Interviewer: The target is a DUF4240 domain-containing protein from Actinomycetes, and what we have may be one domain of it.
Target sequence: MADFWQIIGESRARDASDLESALDRLSAQLNGLSPAELMHFAEQLRESLYYLDRREIAEIPVRVPGGLKFPQTSDHFLYARCACVLAGEDAYNAALQYGAEFERFVKPFVQEAEGLLYLASDLYEEKTGRKMEVGRNFPIESMSNVQGWSG
Starting binder sequence: MRKFVQLTPEQLKQALELIEKYKDTRFSSMEDYFSSEDYKNRNYRGYTEEDFILVFLFELLYQYQQEQKQQ

Here is the predicted structure of the unmutated complex.
């Protein structure tokens, strides 16, 4: 069984314009997995998103057309974290270590990355006819990782 | 529990101006947007009006960009 970052790496998004294509490639790759493997992928995804949930990078502003800046919403921050994961293990680890490396994912058009959240669960439901159970270890809603928001 | 978004008065004015500029025929208002099938099941616990304004603005900008790709 290929591990999480190997799977991501094979479908890796090269930039923001590649997000939809990367999700299509990843969906095709995940379609070959068993329901148990899909649940495992989803848990590793949630863990990865959980570790990115911290104040430093949540506070990076969204630059919109016309040069204006607005704070990320909690949804936007989740989508930016998804884009970071889709960019692959090296980009993910860089953003974990150096908050400035996350800035390139904070864009007004990052909503396409949201699809990452649903790939495994949608395929699981397609294969089994049942909703995929979600583990409780890594809540992904923004500010769930208390340690990342302490201080 | 904590307020995630805080806008200055100038940021609020600018956000509302951009919403008017990028008004989308699919959604005539914020209420229409957040009552739709796509968004009614989302978790908005702790969201204030400022949160909803930004979510709506970012969605309008996203829809505008998608329309530009089709040209």
């Amino acid at each position: 069984m290929a591990d999480f970052w190997q799977i991501i790496g094979e479908s890796r998004a090269r930039d923001a314009s590649d997000l939809e294509s990367a999700l299509d490639r990843l969906s095709a790759q995940l379609n070959g997995l068993s329901p148990a493997e899909l649940m495992h992928f989803a848990e590793q995804l949630r863990e990865s998103l959980y570790y990115l949930d911290r104040r430093e990078i949540a506070e990076i502003p969204v630059r919109v057309p016309g040069g204006l800046k607005f704070p990320q919403t909690s949804d936007h921050f989740l989508y930016a974290r998804c884009a970071c994961v889709l960019a692959g293990e090296d980009a993910y680890n860089a953003a974990l270590q150096y908050g400035a490396e996350f800035e390139r994912f904070v864009k007004p058009f990052v909503q396409e990355a949201e699809g990452l959240l649903y790939l495994a669960s949608d395929l699981y439901e397609e294969k089994t006819g049942r909703k995929m159970e979600v583990g409780r270890n890594f809540p992904i809603e923004s500010m769930s990782n208390v340690q990342g928001w302490s201080g | 529990m904590r307020k995630f978004v805080q806008l200055t008065p100038e940021q609020l004015k600018q956000a509302l101006e951009l919403i008017e500029k990028y008004k989308d025929t699919r959604f005539s208002s914020m209420e229409d947007y957040f009552s739709s099938e796509d968004y009614k099941n989302r978790n908005y616990r702790g969201y204030t009006e400022e949160d909803f304004i930004l979510v709506f603005l970012f969605e309008l900008l996203y829809q505008y960009q998608q329309e530009q790709k089709q040209q």
The structures and binding effects discussed here are all computed, and none of them should be taken as a laboratory result. The first candidate carries three mutations on the binder's last helix: Leu57 to Asn, Glu59 to Gln and Gln66 to Ile. What do the old residues touch?

Designer: Leu57 rests against the target's Phe70. Glu59 and Gln66 make only marginal contact, with the target's Gln111 and Glu112. The candidate scores far below the parent sequence, which stays unchanged. The model finds no reliable pose for it, so there are no new contacts to read. A likely factor is polar Asn57 facing greasy Phe70, though three mutations arrive together and none can be singled out.

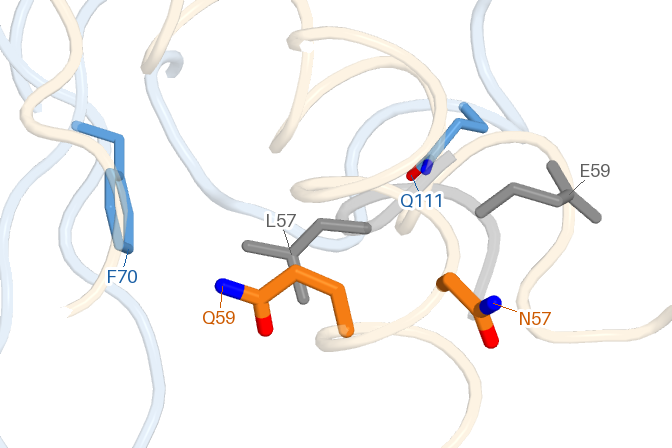
Leu57 to Asn and Glu59 to Gln, laid onto the parent pose near the target's Phe70 and Gln111, with old side chains gray, new ones orange and target residues blue. Only one of the repeated predictions is pictured each time, with dashes for its possible hydrogen bonds; some don't hold up in repeat predictions, and the text doesn't count them.

Interviewer: The next candidate has Gln11 to Asn on the first helix and Glu59 to Asn on the last. What is at stake there?

Designer: Gln11 lies along the target's Phe70, while Glu59 has just a marginal contact with Gln111. The pair is predicted to bind far more weakly, and the parent sequence stands. Again the binding pose can't be trusted. Asn is shorter than Gln, so it may cover Phe70 less well, but that is an inference, and Glu59 changes too.

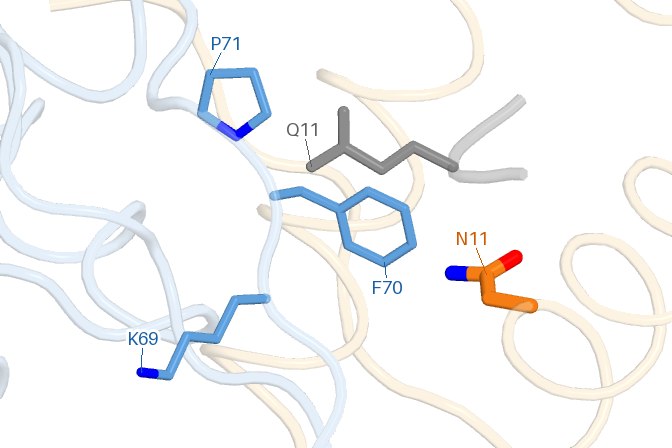
Gln11 to Asn, laid onto the parent pose, with the target's Lys69, Phe70 and Pro71.

Interviewer: Now Phe4 to Tyr, Ala15 to Arg and Leu18 to Arg. Which parts of the target do those residues meet?

Designer: Phe4, in the binder's opening loop, is surrounded by the target's Ala58, Gln72, Thr73, Ser74, Phe77, Ser142, Met143 and Trp149. Ala15 sits on Phe70, and Leu18 covers both Leu68 and Phe70. Together the mutations are expected to hurt badly, so nothing is carried forward. The model offers no dependable pose. Probably two large, charged arginines suit the greasy Leu68 and Phe70 surface poorly; the effect of Tyr4 alone stays unknown.

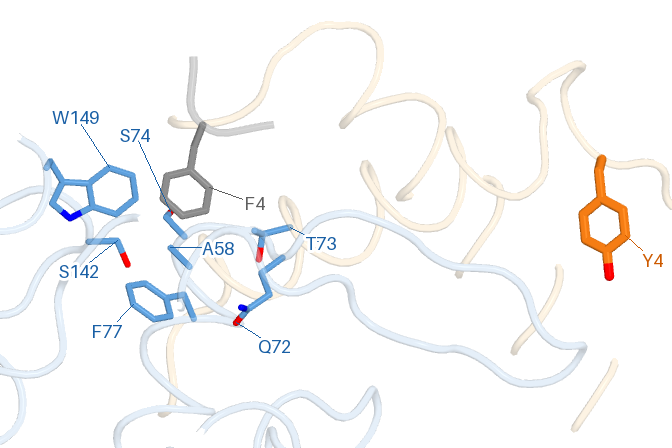
Phe4 to Tyr, laid onto the parent pose, among target residues including Ala58, Thr73, Phe77 and Trp149.

Interviewer: What about Gln14 to Ile, Ala15 to Asn and Tyr62 to Phe?

Designer: In the parent sequence, Gln14 leans on the target's Leu68, Ala15 on Phe70, and Tyr62 on Gln111 and Glu112. This candidate comes out far behind in the prediction, and the parent sequence remains. With no settled pose, the contacts can't explain why. One plausible contributor is the larger, polar Asn15 replacing a small alanine against Phe70. Ile14 would be expected to suit Leu68, so its part is unclear.

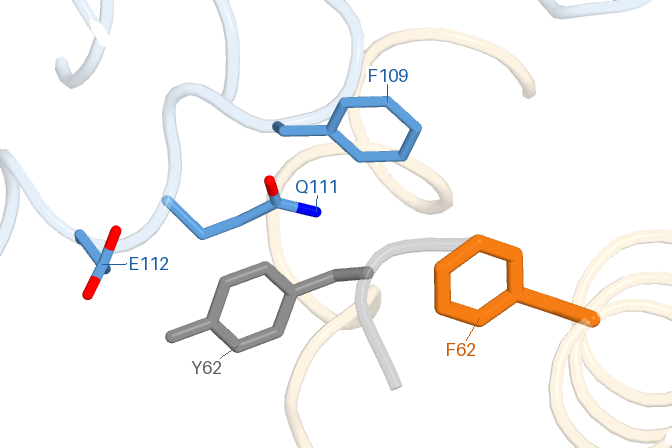
Tyr62 to Phe, laid onto the parent pose, with the target's Phe109, Gln111 and Glu112.

Interviewer: Another candidate stays on the first helix: Gln11 to Lys, Gln14 to Met and Leu18 to Ile. Where do the three point?

Designer: All three point at one greasy strip of the target: Gln11 at Phe70, Gln14 at Leu68, and Leu18 at both. The prediction puts the candidate far below the parent sequence, which is kept. No trustworthy pose comes out of the model. Lys11 brings a positive charge to Phe70, which may be costly, whereas Met14 and Ile18 remain greasy. The candidate doesn't separate their effects.

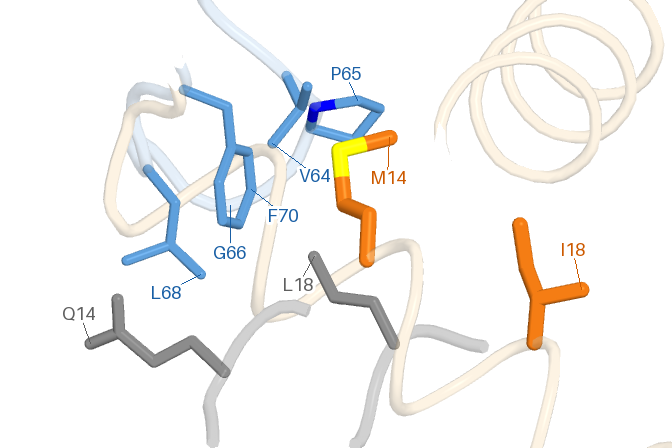
Leu18 to Ile and Gln14 to Met, laid onto the parent pose, near the target's Val64, Leu68 and Phe70.

Interviewer: Next come Tyr47 to His, in a loop, and Gln65 to Arg, on the last helix. What do they do in the parent sequence?

Designer: Tyr47 hydrogen-bonds to the target's Ser74 and Asp75, and Gln65 rests on Phe109. The swap is predicted to make almost no difference, so the parent sequence is retained. His47 keeps only a faint touch on Ser74 and Asp75. Arg65 still lies on Phe109, and Gln14 now reaches Phe70 as well. The hydrogen bonds of Tyr47 may therefore contribute little, unless the other changes make up for their loss.

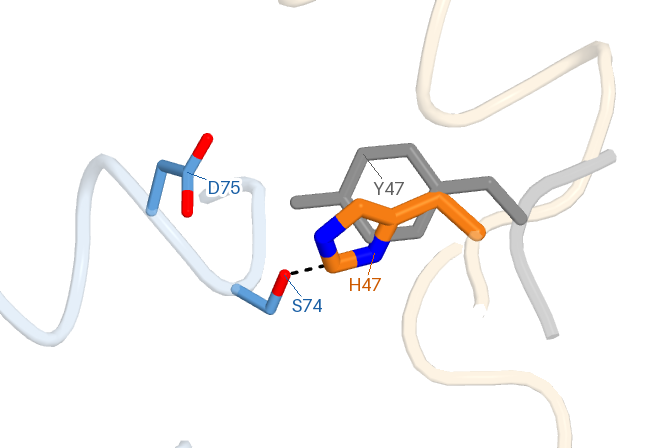
Tyr47 to His beside the target's Ser74 and Asp75.

Interviewer: And Gln11 to Tyr with Phe58 to Val?

Designer: Gln11 is the neighbor of Phe70 again. Phe58 has a larger role: its ring meets the target's Val62, Phe70, Thr73 and His76, and its backbone hydrogen-bonds to Gln111. The candidate is predicted to bind far more weakly and is dropped. Its pose is too uncertain to interpret. Valine is much smaller than phenylalanine and has no ring, so it probably fills less of that greasy site, though Tyr11 may matter too.

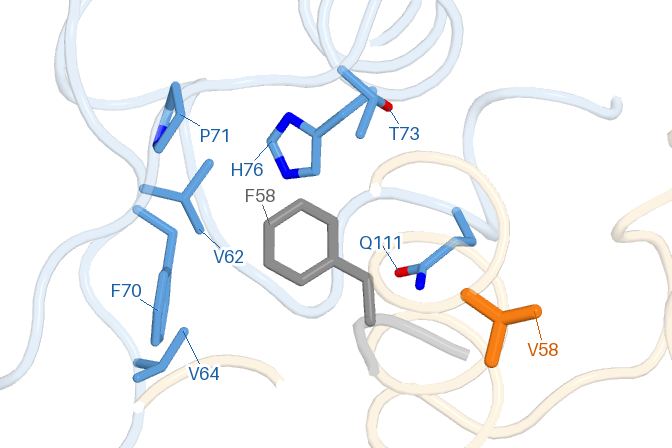
Phe58 to Val, laid onto the parent pose, with target residues including Val62, Phe70, His76 and Gln111.

Interviewer: Two charge-related mutations follow, Arg2 to Lys and Leu61 to Glu. What surrounds those positions?

Designer: Arg2 lies against the target's Met143, with the like-charged Arg55 close by. Leu61 covers Val64 and Pro65. This candidate scores below the parent sequence, which is kept. Lys2 has no lasting contact. Glu61 still touches Val64 and Pro65 and adds Pro108, but hydrogen bonds disappear elsewhere: Arg42 to Tyr79, Tyr47 to Ser74, and the Phe58 backbone to Gln111. A charged Glu among greasy residues is a likely problem, though not an isolated one.

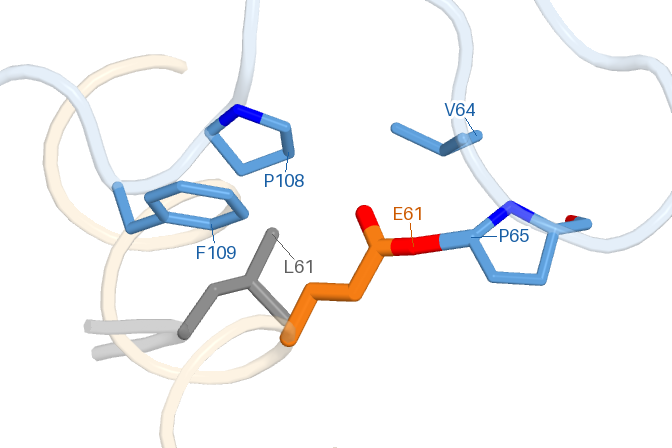
Leu61 to Glu near the target's Val64, Pro65, Pro108 and Phe109.

Interviewer: Then Ala15 to Gln and Arg42 to Thr. What does Arg42 hold on to?

Designer: It hydrogen-bonds to the target's Tyr79 and forms a salt bridge with Glu114, while Ala15 sits on Phe70. The pair is expected to hurt severely, leaving the parent sequence as it was. The model can't place this variant with any certainty. Uncharged threonine can't form a salt bridge with Glu114, which probably counts against it, but Gln15 could share the blame.

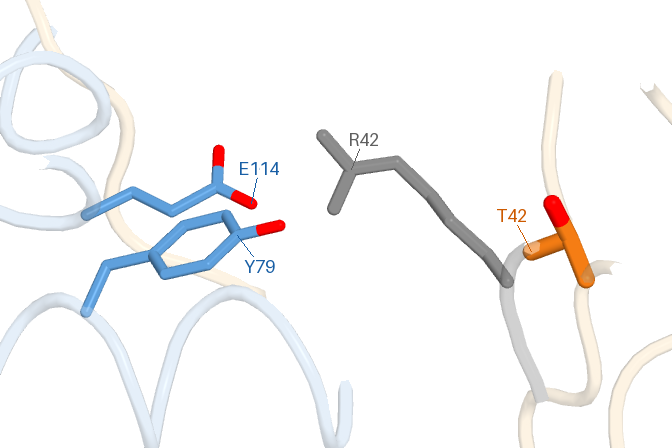
Arg42 to Thr, laid onto the parent pose, with the target's Tyr79 and Glu114.

Interviewer: Leu57 to Asn returns, now with Leu7 to Met and Tyr62 to Phe. Does the new company matter?

Designer: Leu7 touches the target's Pro71, Leu57 touches Phe70, and Tyr62 lies along Gln111 and Glu112. The trio comes out far behind in the prediction, and the parent sequence holds. There is no dependable pose here either. As before, polar Asn57 against Phe70 is a reasonable suspect, but both candidates carrying it have other mutations.

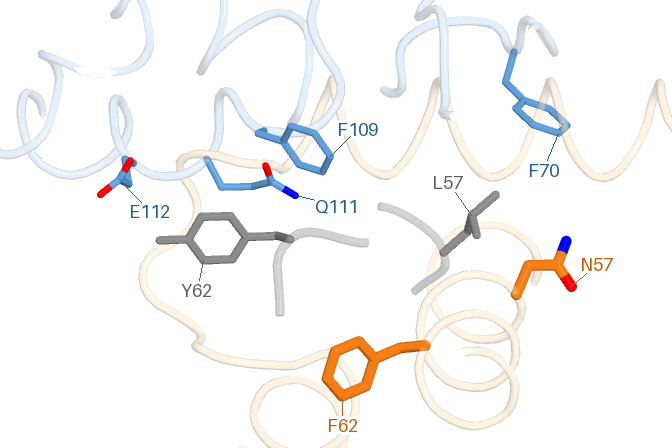
Tyr62 to Phe and Leu57 to Asn, laid onto the parent pose, with the target's Phe70, Phe109, Gln111 and Glu112.

Interviewer: Consider Gln14 to Phe together with Tyr47 to Val.

Designer: Gln14 rests on the target's Leu68, and Tyr47 has its hydrogen bonds to Ser74 and Asp75. The combination is predicted to bind more tightly, so both mutations enter the parent sequence. Phe14 stays on Leu68, Val47 has no steady contact, and the whole pose shifts. Arg42 now lies against Glu114, Tyr44 against Gln111 and Phe52 against Pro108, while Leu54 leaves Phe70, Pro71 and Thr73. A greasy ring plausibly suits Leu68 better than a polar Gln, but the two mutations aren't separated.

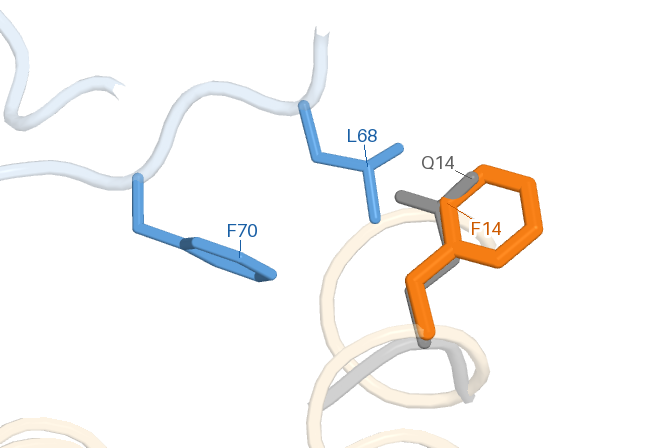
Gln14 to Phe near the target's Leu68 and Phe70.

Interviewer: From that new parent sequence, the next candidate takes Gly46 to Asn, Phe52 to Tyr and Val55 to Asn. What do these residues touch now?

Designer: Gly46 touches nothing steadily. Phe52 covers the target's Pro108, Phe109, Gln111 and Glu112, and Val55 just grazes Gln111. The candidate scores below the parent sequence, which doesn't change. Yet Tyr52 keeps its contacts and adds hydrogen bonds, through its backbone to Gln111 and also to Glu112. Asn55 hydrogen-bonds to Gln111 too. Arg42 loses Glu114 and Tyr44 loses Gln111, which may offset those gains.

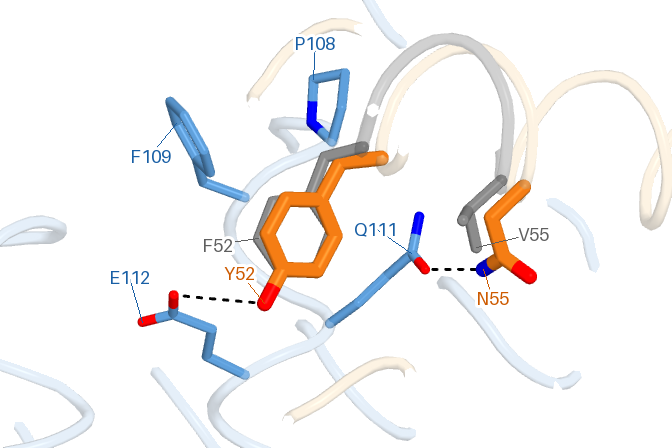
Phe52 to Tyr and Val55 to Asn, with the target's Pro108, Phe109, Gln111 and Glu112.

Interviewer: Gly46 to Asn and Val55 to Asn appear again, this time with Val47 to Tyr and Phe52 left alone. What happens?

Designer: Gly46 and Val47 start without steady contacts, and Val55 again grazes Gln111. This version comes out ahead in the prediction, and all three mutations are carried forward. Asn46 and the restored Tyr47 still touch nothing steadily. Asn55 hydrogen-bonds to Gln111, and the Phe52 backbone does as well, although Arg42 loses its contact with Glu114. Polar Asn55 plausibly suits polar Gln111, but it makes the same contacts in the previous candidate, so it doesn't guarantee a gain.

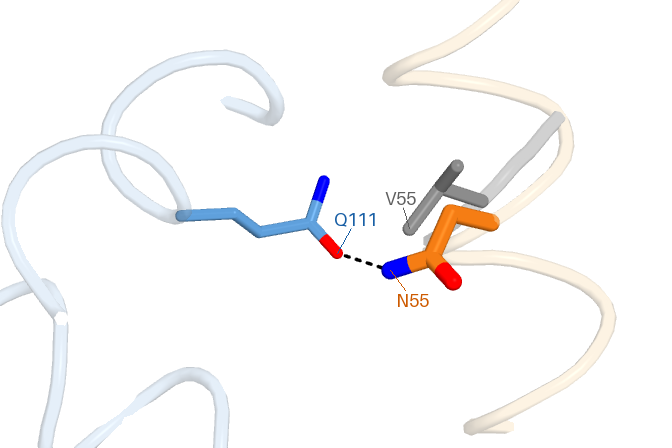
Val55 to Asn beside the target's Gln111.

Interviewer: With those three in place, Phe52 to Tyr is tried again, now beside Asp51 to Ser. How does that go?

Designer: Asp51 has no steady target contact. Phe52 lies on Pro108, Phe109, Gln111 and Glu112, with its backbone bonded to Gln111. The pair is predicted to bind far more weakly, so the parent sequence stays. Tyr52 keeps the backbone hydrogen bond and gains one to Glu112, losing only its packing against Gln111. Ser51 touches nothing. These contacts don't account for so large a drop.

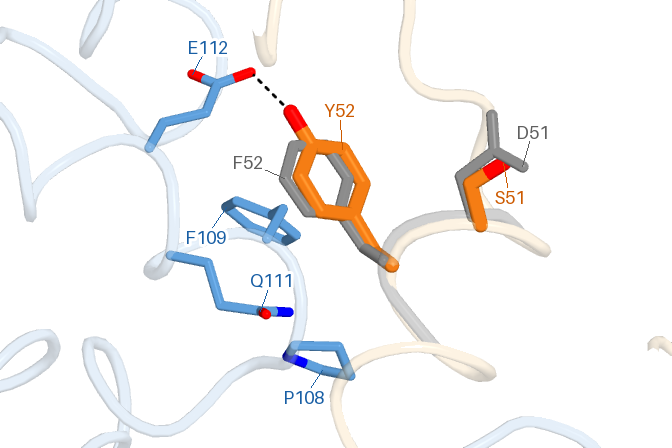
Phe52 to Tyr and Asp51 to Ser, with the target's Pro108, Phe109, Gln111 and Glu112.

Interviewer: Now Arg2 to Glu, Ile53 to Met and Phe56 to Asn. What are their roles in the shifted pose?

Designer: The binder's Arg2 forms a salt bridge with the target's Glu59, despite Arg55 nearby. Ile53 touches Pro65 and Pro108, and Phe56 meets Val62, Phe70 and His76. Together the mutations are expected to do great harm, and none is kept. The resulting pose is unreliable. Putting Glu2 near the target's Glu59 would replace attraction with repulsion, a likely penalty, though the small, polar Asn56 is just as suspect.

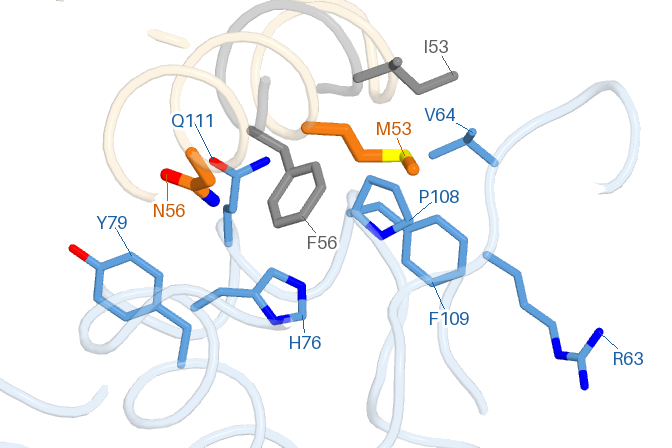
Phe56 to Asn and Ile53 to Met, laid onto the parent pose, near target residues including Val64, His76, Pro108 and Phe109.

Interviewer: What if Arg42 becomes Pro and Asn55 becomes Phe?

Designer: Arg42 has its salt bridge with the target's Glu114, and Asn55 its hydrogen bond to Gln111. The candidate scores far below the parent sequence, which is retained. Pro42 makes no steady contact, Phe55 turns up against Asp75, and the pose moves. Tyr47 regains a hydrogen bond to Ser74, and Leu54 reaches Phe70 and Pro71. In exchange, Leu18 leaves Leu68, and Tyr44 leaves Gln111 and Glu112. Losing the charge pair with Glu114 probably hurts, but the shift blurs the cause.

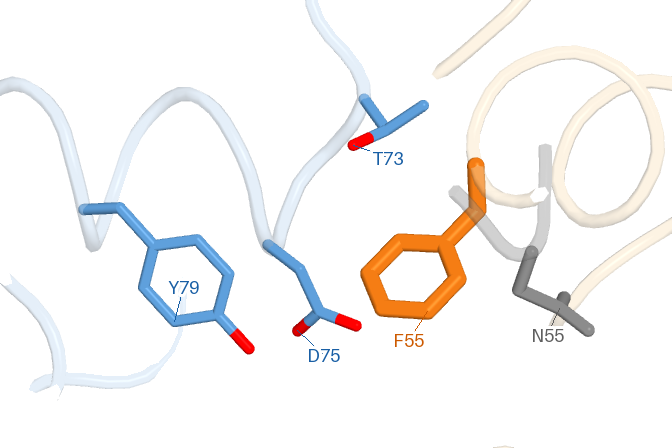
Asn55 to Phe in the new pose, with the old binder laid onto it, near the target's Thr73, Asp75 and Tyr79.

Interviewer: And Ile53 to Thr with Gln63 to Glu?

Designer: Ile53 touches Pro65 and Pro108. Gln63 lies on Thr73 and hydrogen-bonds to Ser74, including its backbone. This candidate is predicted to bind far more weakly, so the parent sequence is unchanged. Glu63 keeps its contacts and also packs against Ser74. Thr53 trades Pro108 for Val64. Glu49 gains Pro65 and Phe56 gains Val64, but Gln11 loses its bond to the Lys69 backbone and Phe52 its backbone bond to Gln111. Smaller, more polar Thr53 may suit the prolines less well, though that alone hardly explains the size of the drop.

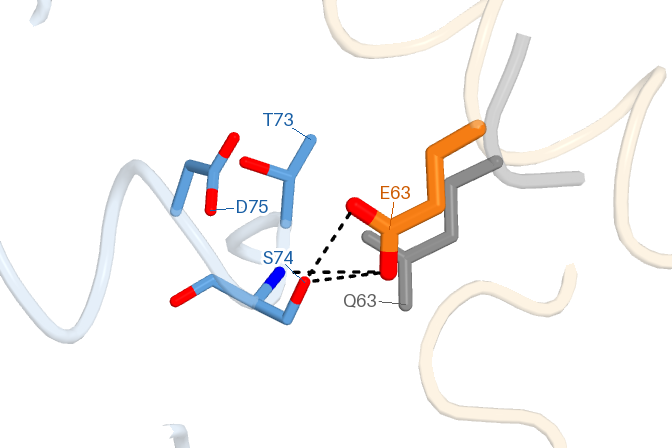
Gln63 to Glu near the target's Thr73, Ser74 and Asp75.

Interviewer: Which sequence leads at the end?

Designer: The one carrying Gln14 to Phe, Gly46 to Asn and Val55 to Asn, with Tyr47 back as it began. It is predicted to bind far more tightly than the starting design.
Final binder sequence: MRKFVQLTPEQLKFALELIEKYKDTRFSSMEDYFSSEDYKNRNYRNYTEEDFILNFLFELLYQYQQEQKQQ

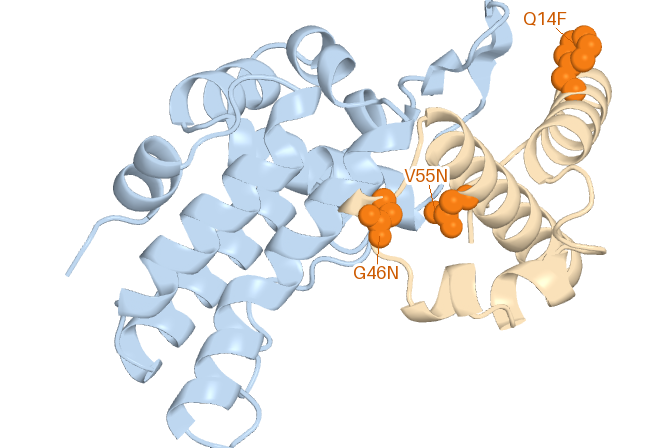
The whole final complex, with the target pale blue, the binder pale orange, and the side chains that differ from the start shown as orange spheres.

Interviewer: So what does this target want from a binder?

Designer: The predictions favor a greasy core with polar and charged contacts around it. On the binder's first helix, Phe14, Ala15 and Leu18 cover the target's Leu68 and Phe70, while Gln11 lies on Phe70 and bonds to the Lys69 backbone. Position 15 seems to want a small residue, since Arg, Asn and Gln all appear in candidates that fall far behind. On the last helix, Ile53, Phe56, Leu57 and Leu60 supply greasy contacts, and Phe4 fills its own site near Trp149.

Around that core, Asn55 pairs with Gln111, Gln63 with Ser74, Arg42 with Glu114, Arg45 with Glu20 and Asp24, and Arg2 with the target's Glu59. Position 47 looks forgiving: His leaves the prediction about level, and both Val and Tyr occur in candidates that improve.

What to avoid is polar or charged side chains facing Phe70 and Leu68, and loss of the positive charge at position 42. Tyr52 also looks risky: both candidates with it fall behind, despite its extra hydrogen bond. That is a reminder that more contacts don't ensure a better prediction. Every candidate combines mutations, so these are leanings for each position, not proof.